# Antibody mutations against a SmpA/OmlA domain protein

The target is a lipoprotein SmpA/OmlA domain-containing protein from Rhodospirillaceae, possibly one domain of the full protein.

Target sequence: MRMEQFKTLTPDDVVGLLGSPSAVTLRGMATIWEYRGKACTFYISFYPEIPGDKLRVLGVEIDGGIAETLCLNRLRESGRPHGR

The binder is an antibody Fv, starting from: VH: QVQLVESGGGVAQPGRSLRLSCAASGFTFSVWDMHWVRQAPGKGLEWVAGIEPFSGDTYYTDSVKGRFTISRDNSRSTLYLDINSLRAEDTAVYYCARAIYNGGNLYFDLWGLGTLVTVSS VL: DIQVTQSPSSLSAFVGDRVTITCRASQGIGNNLNWYQQKPGRAPKLLISSASNLQRGVPSRFTASGSGTHFTLTISSLQPEDFATYYCQQINDDGTVAFGGGTKVDIK

This is the structural model for those sequences.
Amino acid sequence: MRMEQFKTLTPDDVVGLLGSPSAVTLRGMATIWEYRGKACTFYISFYPEIPGDKLRVLGVEIDGGIAETLCLNRLRESGRPHGR
Amino acid sequence: QVQLVESGGGVAQPGRSLRLSCAASGFTFSVWDMHWVRQAPGKGLEWVAGIEPFSGDTYYTDSVKGRFTISRDNSRSTLYLDINSLRAEDTAVYYCARAIYNGGNLYFDLWGLGTLVTVSS
Amino acid sequence: DIQVTQSPSSLSAFVGDRVTITCRASQGIGNNLNWYQQKPGRAPKLLISSASNLQRGVPSRFTASGSGTHFTLTISSLQPEDFATYYCQQINDDGTVAFGGGTKVDIK
Repeated sequence: MRMEQFKTLTPDDVVGLLGSPSAVTLRGMATIWEYRGKACTFYISFYPEIPGDKLRVLGVEIDGGIAETLCLNRLRESGRPHGR
Repeated sequence: QVQLVESGGGVAQPGRSLRLSCAASGFTFSVWDMHWVRQAPGKGLEWVAGIEPFSGDTYYTDSVKGRFTISRDNSRSTLYLDINSLRAEDTAVYYCARAIYNGGNLYFDLWGLGTLVTVSS
Repeated sequence: DIQVTQSPSSLSAFVGDRVTITCRASQGIGNNLNWYQQKPGRAPKLLISSASNLQRGVPSRFTASGSGTHFTLTISSLQPEDFATYYCQQINDDGTVAFGGGTKVDIK
């Protein structure tokens, strides 16, 4: 999983993929979702799409010293039951 | 308007094969976990199979392993279930559903209307 | 794998009655239990996620609680549109999914 794949997703799409965010912050027109993992934090910026004001992912960023794919895979696994 | 529409059901003889399709619209299909759930006439719900969006990892209930194949085509926003070696006990309405994983839980927030598979000799 | 057992399998009730449906898991599952309503000839509809979280558009007369191995769904004042079959559901650690056997709620 890579950060590019989040582009244009709706909040519902992101919840389906990662579950509920750790924190939500409003910043002007942006809604910032934070997913805190053990070794990384993933930030998602939603902006209203015009017309209609539907929120879409416009910006994504990872803070942490591990690879992008490892961060995202670990965040997804934390929302899932153990084992496969 | 978010929806799932199943197709491909019908009457088949035991031992034959059938492909079910589920067309998704109104959401980003390629990033969602997708599942099949069936219900035999007059019976309860039985989960059949699931497929992950990125890894493509698949999961099956024991009674269908080796006979059923779940697959997806993200470019066509379509989920499939290939049912081989049909048995009478496979007679059911087959529902397509999308799943949310949240906090170690899984639940199905959107369902199709179902497609009926009848296996009769 | 974890088994879930619903009780009762069926019940009859009058409009206005308080109805309680129980789901028991064979092992502790935290709050990872969900509830669905299914009307005849219709697809299931998610009512409650994660033991107690009411979904959008679900009437407030539906409540649910529980954790671990014992879960309940309560309808505080049964309405004509609530006559349906109710299912609980959980997910196993291996990614497989289990539904309860269902509870049919009929008009008395």

The site spans target M1, Q5 and L9, the stretch from D12 to S20, and the C-terminal region from R76 to R84. Binder residues carry H: (heavy) or L: (light) and are numbered sequentially along each chain; unprefixed residues are the target's. All structures and binding effects here are computed rather than observed. Each step mutates the current lead, initially the starting design.

## The heavy-chain loops

Problem: What would you expect from H:A99W in CDR-H3?

Solution: Expect much weaker predicted binding. The alanine just grazes G16, and with tryptophan no reliable complex emerges. There is probably no room for so large a ring.

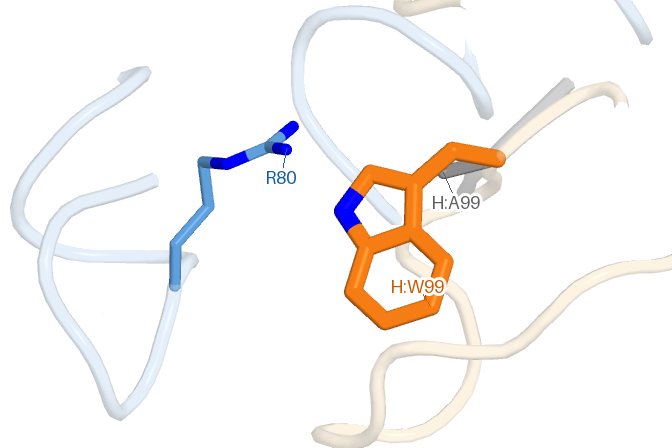
H:A99W near target R80, with the old side chain gray, the new one orange and target residues blue, as in every close-up. Each close-up shows one of several predicted models, with close polar atoms joined by dashes; some don't hold up in repeat predictions, and the text doesn't count them.

Problem: If you tried H:F27W in CDR-H1, what would you anticipate?

Solution: Essentially no predicted change, so the lead stays. Phenylalanine only brushes D13, and tryptophan makes no consistent target contact. Neither ring appears to contribute much directly.

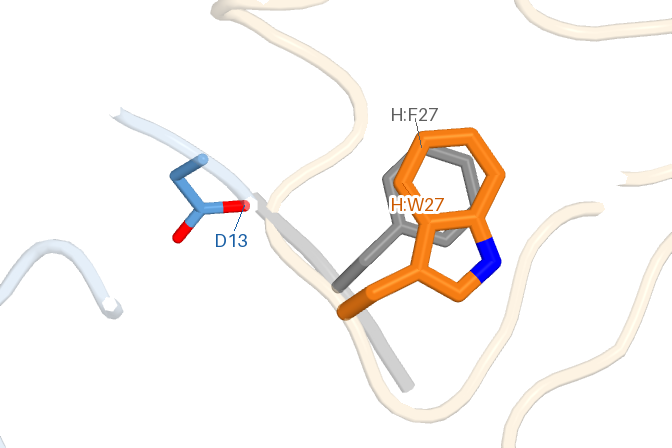
H:F27W beside target D13.

Problem: How does H:E52W in CDR-H2 look for binding?

Solution: Very poor in the prediction. Glutamate rests against R80 and forms a salt bridge with it, while the variant has no dependable placement. Losing the complementary charge and adding bulk could both matter.

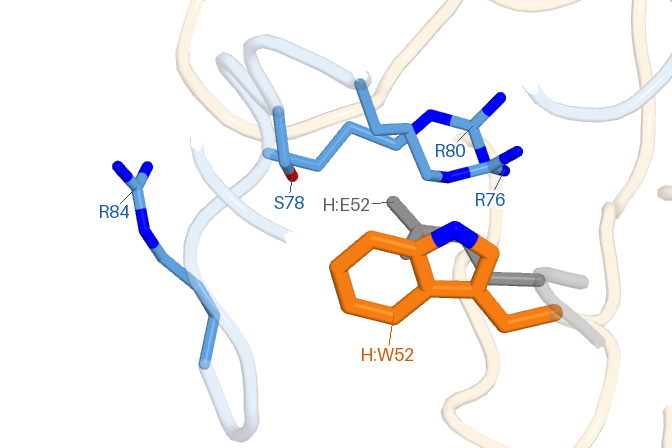
H:E52W with target R76, S78, R80 and R84.

Problem: Is H:W32Y in CDR-H1 enhancing, neutral or detrimental?

Solution: Strongly detrimental to predicted affinity. Tryptophan covers D12, D13 and G16 and hydrogen-bonds to D13. Tyrosine, though also an aromatic donor, yields no convincing complex, perhaps because its shape and reach differ.

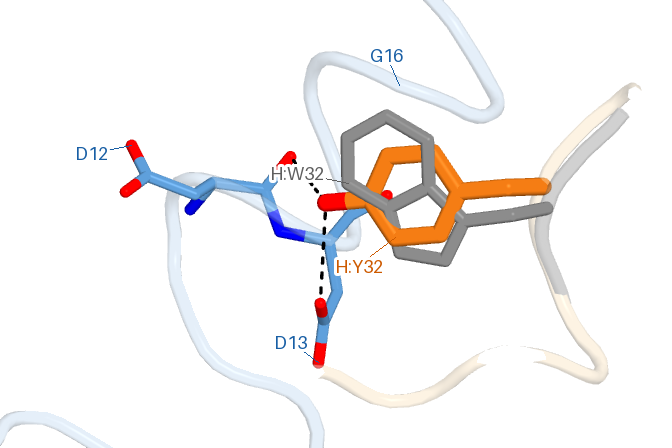
H:W32Y with target D12, D13 and G16.

## Around the target's tail and the D12–S20 stretch

Problem: Would ordering L:D94Y, in CDR-L3, give you a better binder?

Solution: No, a predicted equivalent, which is not kept. Aspartate and tyrosine both merely skim R84, so the ring finds no new surface to cover.

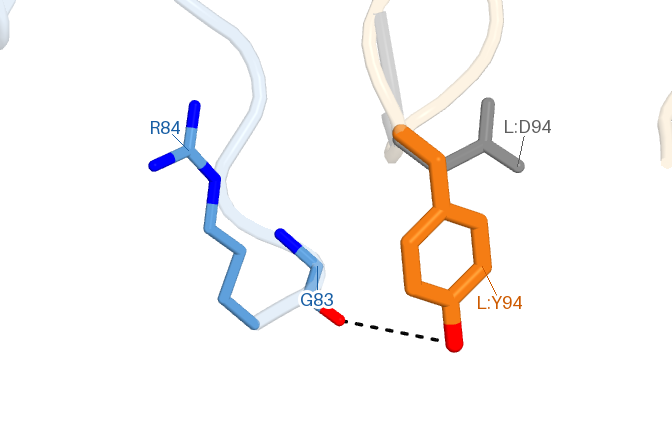
L:D94Y near target G83 and R84.

Problem: Does H:W32M represent an improvement?

Solution: No, a large predicted regression, with no reliable binding arrangement. Methionine is hydrophobic but has neither a broad ring to lay over D12, D13 and G16 nor a donor for D13. Alongside the tyrosine result, this suggests a specific need for tryptophan.

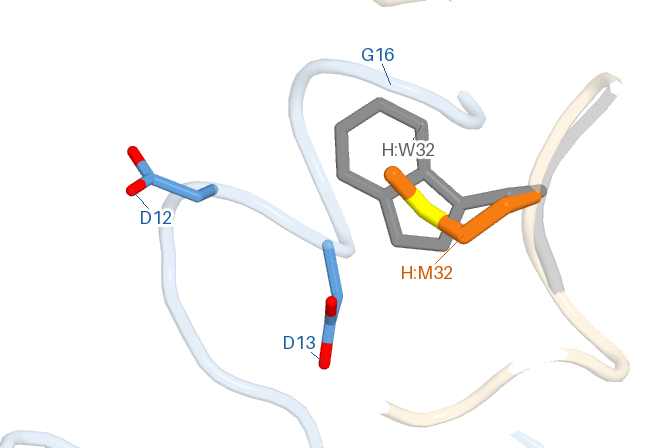
H:W32M with target D12, D13 and G16.

Problem: What would you expect from H:N102I in CDR-H3?

Solution: Expect far weaker binding in the model. Asparagine lies against G19, hydrogen-bonds to the side chain and backbone of S20, and pairs backbones with G79. With isoleucine the placement becomes uncertain, plausibly because a branched, nonpolar side chain cannot join this polar network.

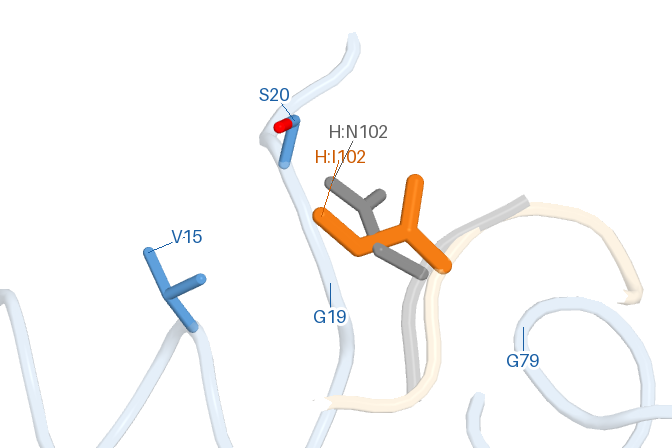
H:N102I with target V15, G19, S20 and G79.

Problem: If you tried H:P53W in CDR-H2, what would you anticipate?

Solution: A steep predicted decline. Proline sits against R76, whereas tryptophan produces no trustworthy complex. The compact, rigid proline probably suits both the space and the loop's shape.

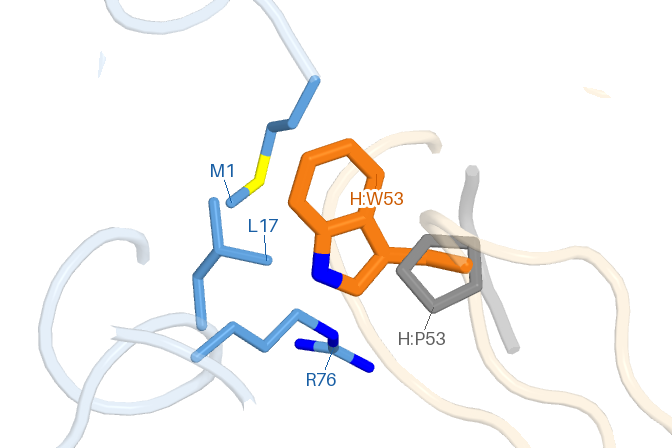
H:P53W laid onto the earlier design's pose, with target M1, L17 and R76.

Problem: How does L:D94Q look for binding?

Solution: Promising: predicted binding improves, and this becomes the current lead. Aspartate skims R84, and glutamine lightly touches both H82 and R84. Such faint contacts do not explain the gain. Nor does charge removal alone, since tyrosine also removes the charge without benefit.

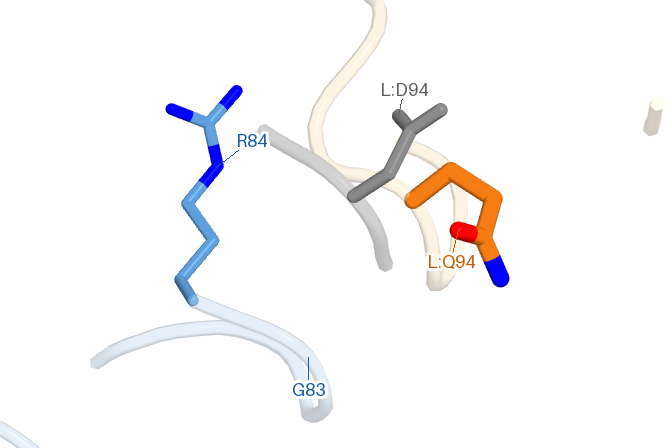
L:D94Q near target G83 and R84.

## Heavy-chain contacts across the site

Problem: Is H:Y101L in CDR-H3 enhancing, neutral or detrimental?

Solution: Detrimental, the model predicts. Tyrosine lies against R80 and P81, while leucine keeps R80 and makes a backbone hydrogen bond with G19. H:I100 gains contact with G16, but H:E52 loses its packing on R80 and H:N102 its backbone bond with G79. The ring seems to help organize this patch.

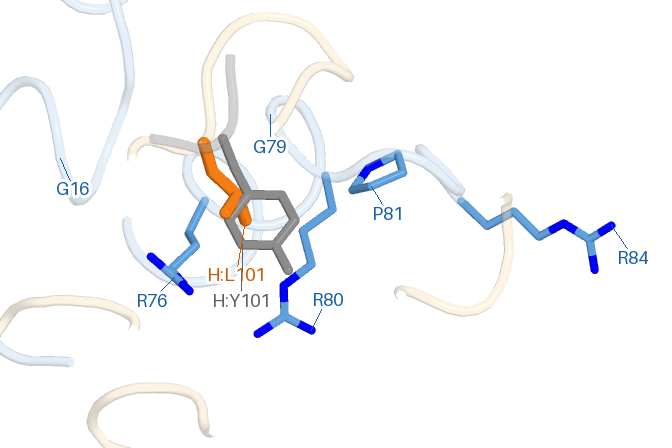
H:Y101L with target G16, R76, G79, R80, P81 and R84.

Problem: Would ordering H:R98P, at the base of CDR-H3, give you a better binder?

Solution: No, a much worse one by prediction, with no settled placement. Arginine hardly reaches D12, so lost contact is a thin explanation. Proline restricts the backbone and removes its NH, which may distort the loop.

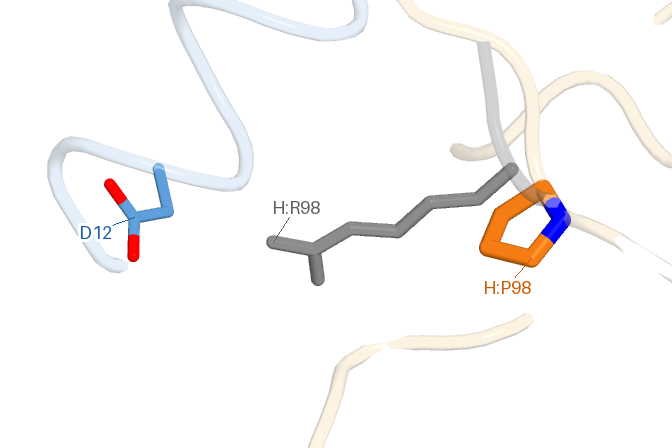
H:R98P near target D12.

Problem: Does H:T28N in CDR-H1 represent an improvement?

Solution: No, a severe predicted regression. Threonine touches L9 and hydrogen-bonds to D13 through both side chain and backbone. Asparagine gives no reliable complex despite being polar, so threonine's pairing of a methyl with a closely held hydroxyl may be important.

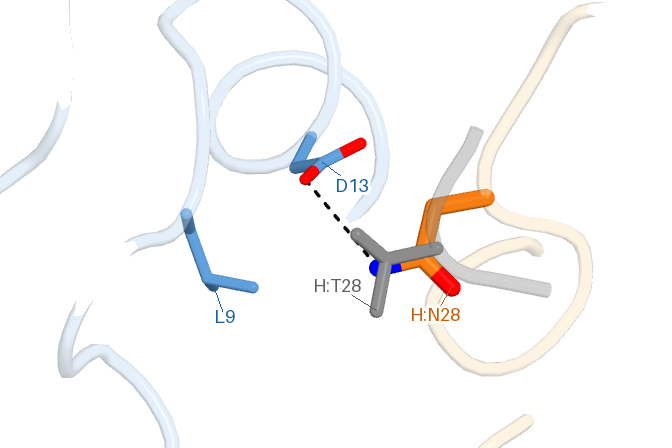
H:T28N with target L9 and D13.

Problem: What would you expect from H:F54Y in CDR-H2?

Solution: Expect roughly unchanged predicted binding, and the lead stays. Both rings lie against M1, Q5 and L17, although H:E52 loses its packing on R80 in the variant. The added hydroxyl seems tolerated but brings no advantage.

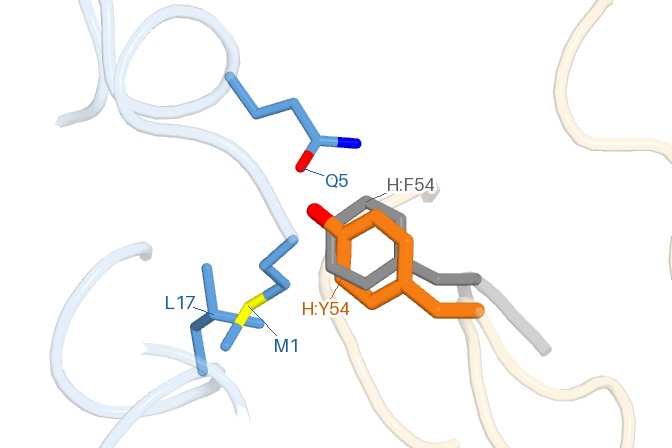
H:F54Y with target M1, Q5 and L17.

Problem: If you tried H:P53R, what would you anticipate?

Solution: A large predicted decline, and the binder shifts. In place of proline's contact with R76, arginine touches L17 and hydrogen-bonds to the G16 and L17 backbones, but brings its positive charge near R80.

New contacts form between H:F54 and R76, H:Y59 and H82, and H:Y101 and G79. However, the H:D33 salt bridge to R76 disappears, as does the packing of H:E52 on R80 and H:F54 on Q5. As with tryptophan, a large replacement for proline seems to disturb the fit, and repulsion may add to the cost.

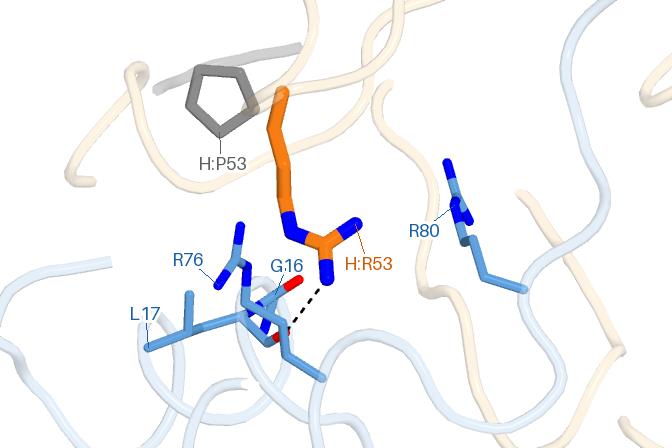
H:P53R with target G16, L17, R76 and R80.

## CDR-L3 along P81–R84

Problem: How does L:D93R look for binding?

Solution: Promising: computed binding improves, and the mutation joins L:D94Q in the current lead. Aspartate only grazes P81, H82 and G83, whereas the arginine residue rests on H82 and hydrogen-bonds to it through the backbone. This closer fit may outweigh the loss of H:Y59's contact with R84.

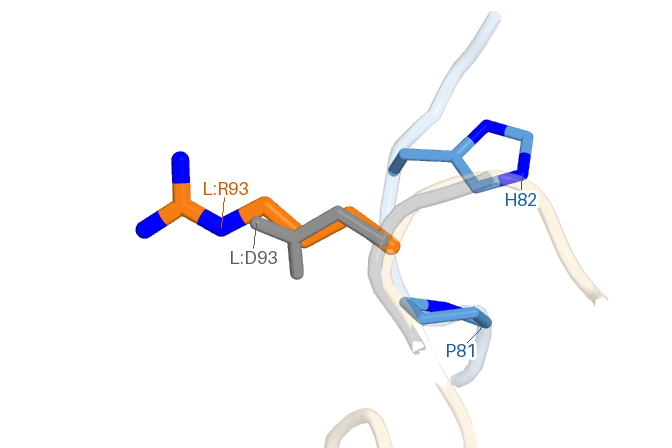
L:D93R with target P81 and H82.

Problem: Is L:I91V enhancing, neutral or detrimental?

Solution: Enhancing in the prediction, so it is carried forward. Valine keeps isoleucine's contact with P81 and adds a backbone hydrogen bond to R84. L:R93 now pairs backbones with H82 and lies against R84. Removing one carbon may let the target's tail settle closer.

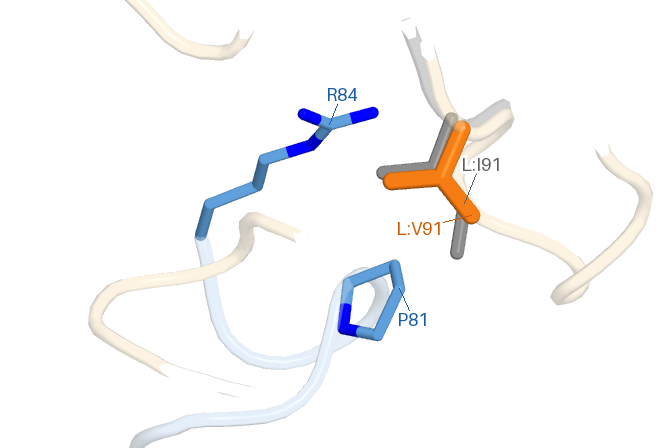
L:I91V with target P81 and R84.

## The assembled interface

The best design overall combines L:I91V, L:D93R and L:D94Q. It has a confidently modelled interface and is predicted to bind far better than the start.

Final sequence: VH: QVQLVESGGGVAQPGRSLRLSCAASGFTFSVWDMHWVRQAPGKGLEWVAGIEPFSGDTYYTDSVKGRFTISRDNSRSTLYLDINSLRAEDTAVYYCARAIYNGGNLYFDLWGLGTLVTVSS VL: DIQVTQSPSSLSAFVGDRVTITCRASQGIGNNLNWYQQKPGRAPKLLISSASNLQRGVPSRFTASGSGTHFTLTISSLQPEDFATYYCQQVNRQGTVAFGGGTKVDIK

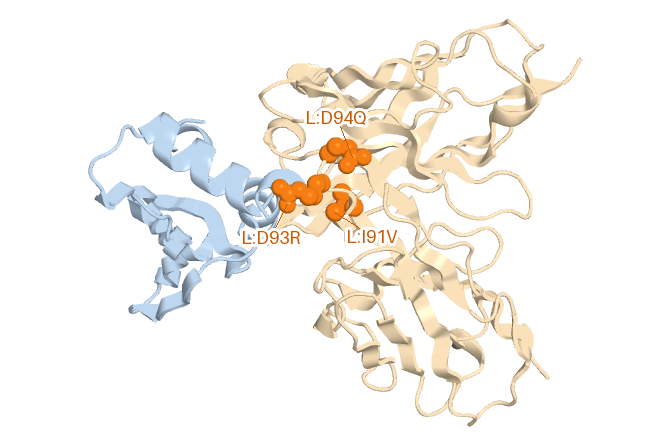
The final complex, with the target pale blue, the binder pale orange and side chains that differ from the start as orange spheres.

## What this target wants

Around L9, D12 and D13, the predictions favor the methyl and hydroxyl of H:T28 and the broad, hydrogen-bonding ring of H:W32. The M1, Q5 and L17 patch accepts either phenylalanine or tyrosine at position H:54.

At R76 and R80, the models favor acidic partners, H:E52 and the untested H:D33, beside a compact H:P53. They also prefer aromatic H:Y101 over R80 and P81, and polar H:N102 at S20.

The predicted gains all come from CDR-L3 along the target's tail: a smaller hydrophobic residue at L:91, arginine at L:93 and glutamine at L:94. Backbone bonds and close packing appear to count for more here than simple charge matching, since L:R93 sits near the like-charged R84.

The predictions argue against bulk at positions H:53 and H:99, proline at H:98, and giving up the charge at H:52 or the polarity at H:102 for a hydrophobic side chain. Even seemingly conservative swaps at H:28 and H:32 carry a large predicted cost.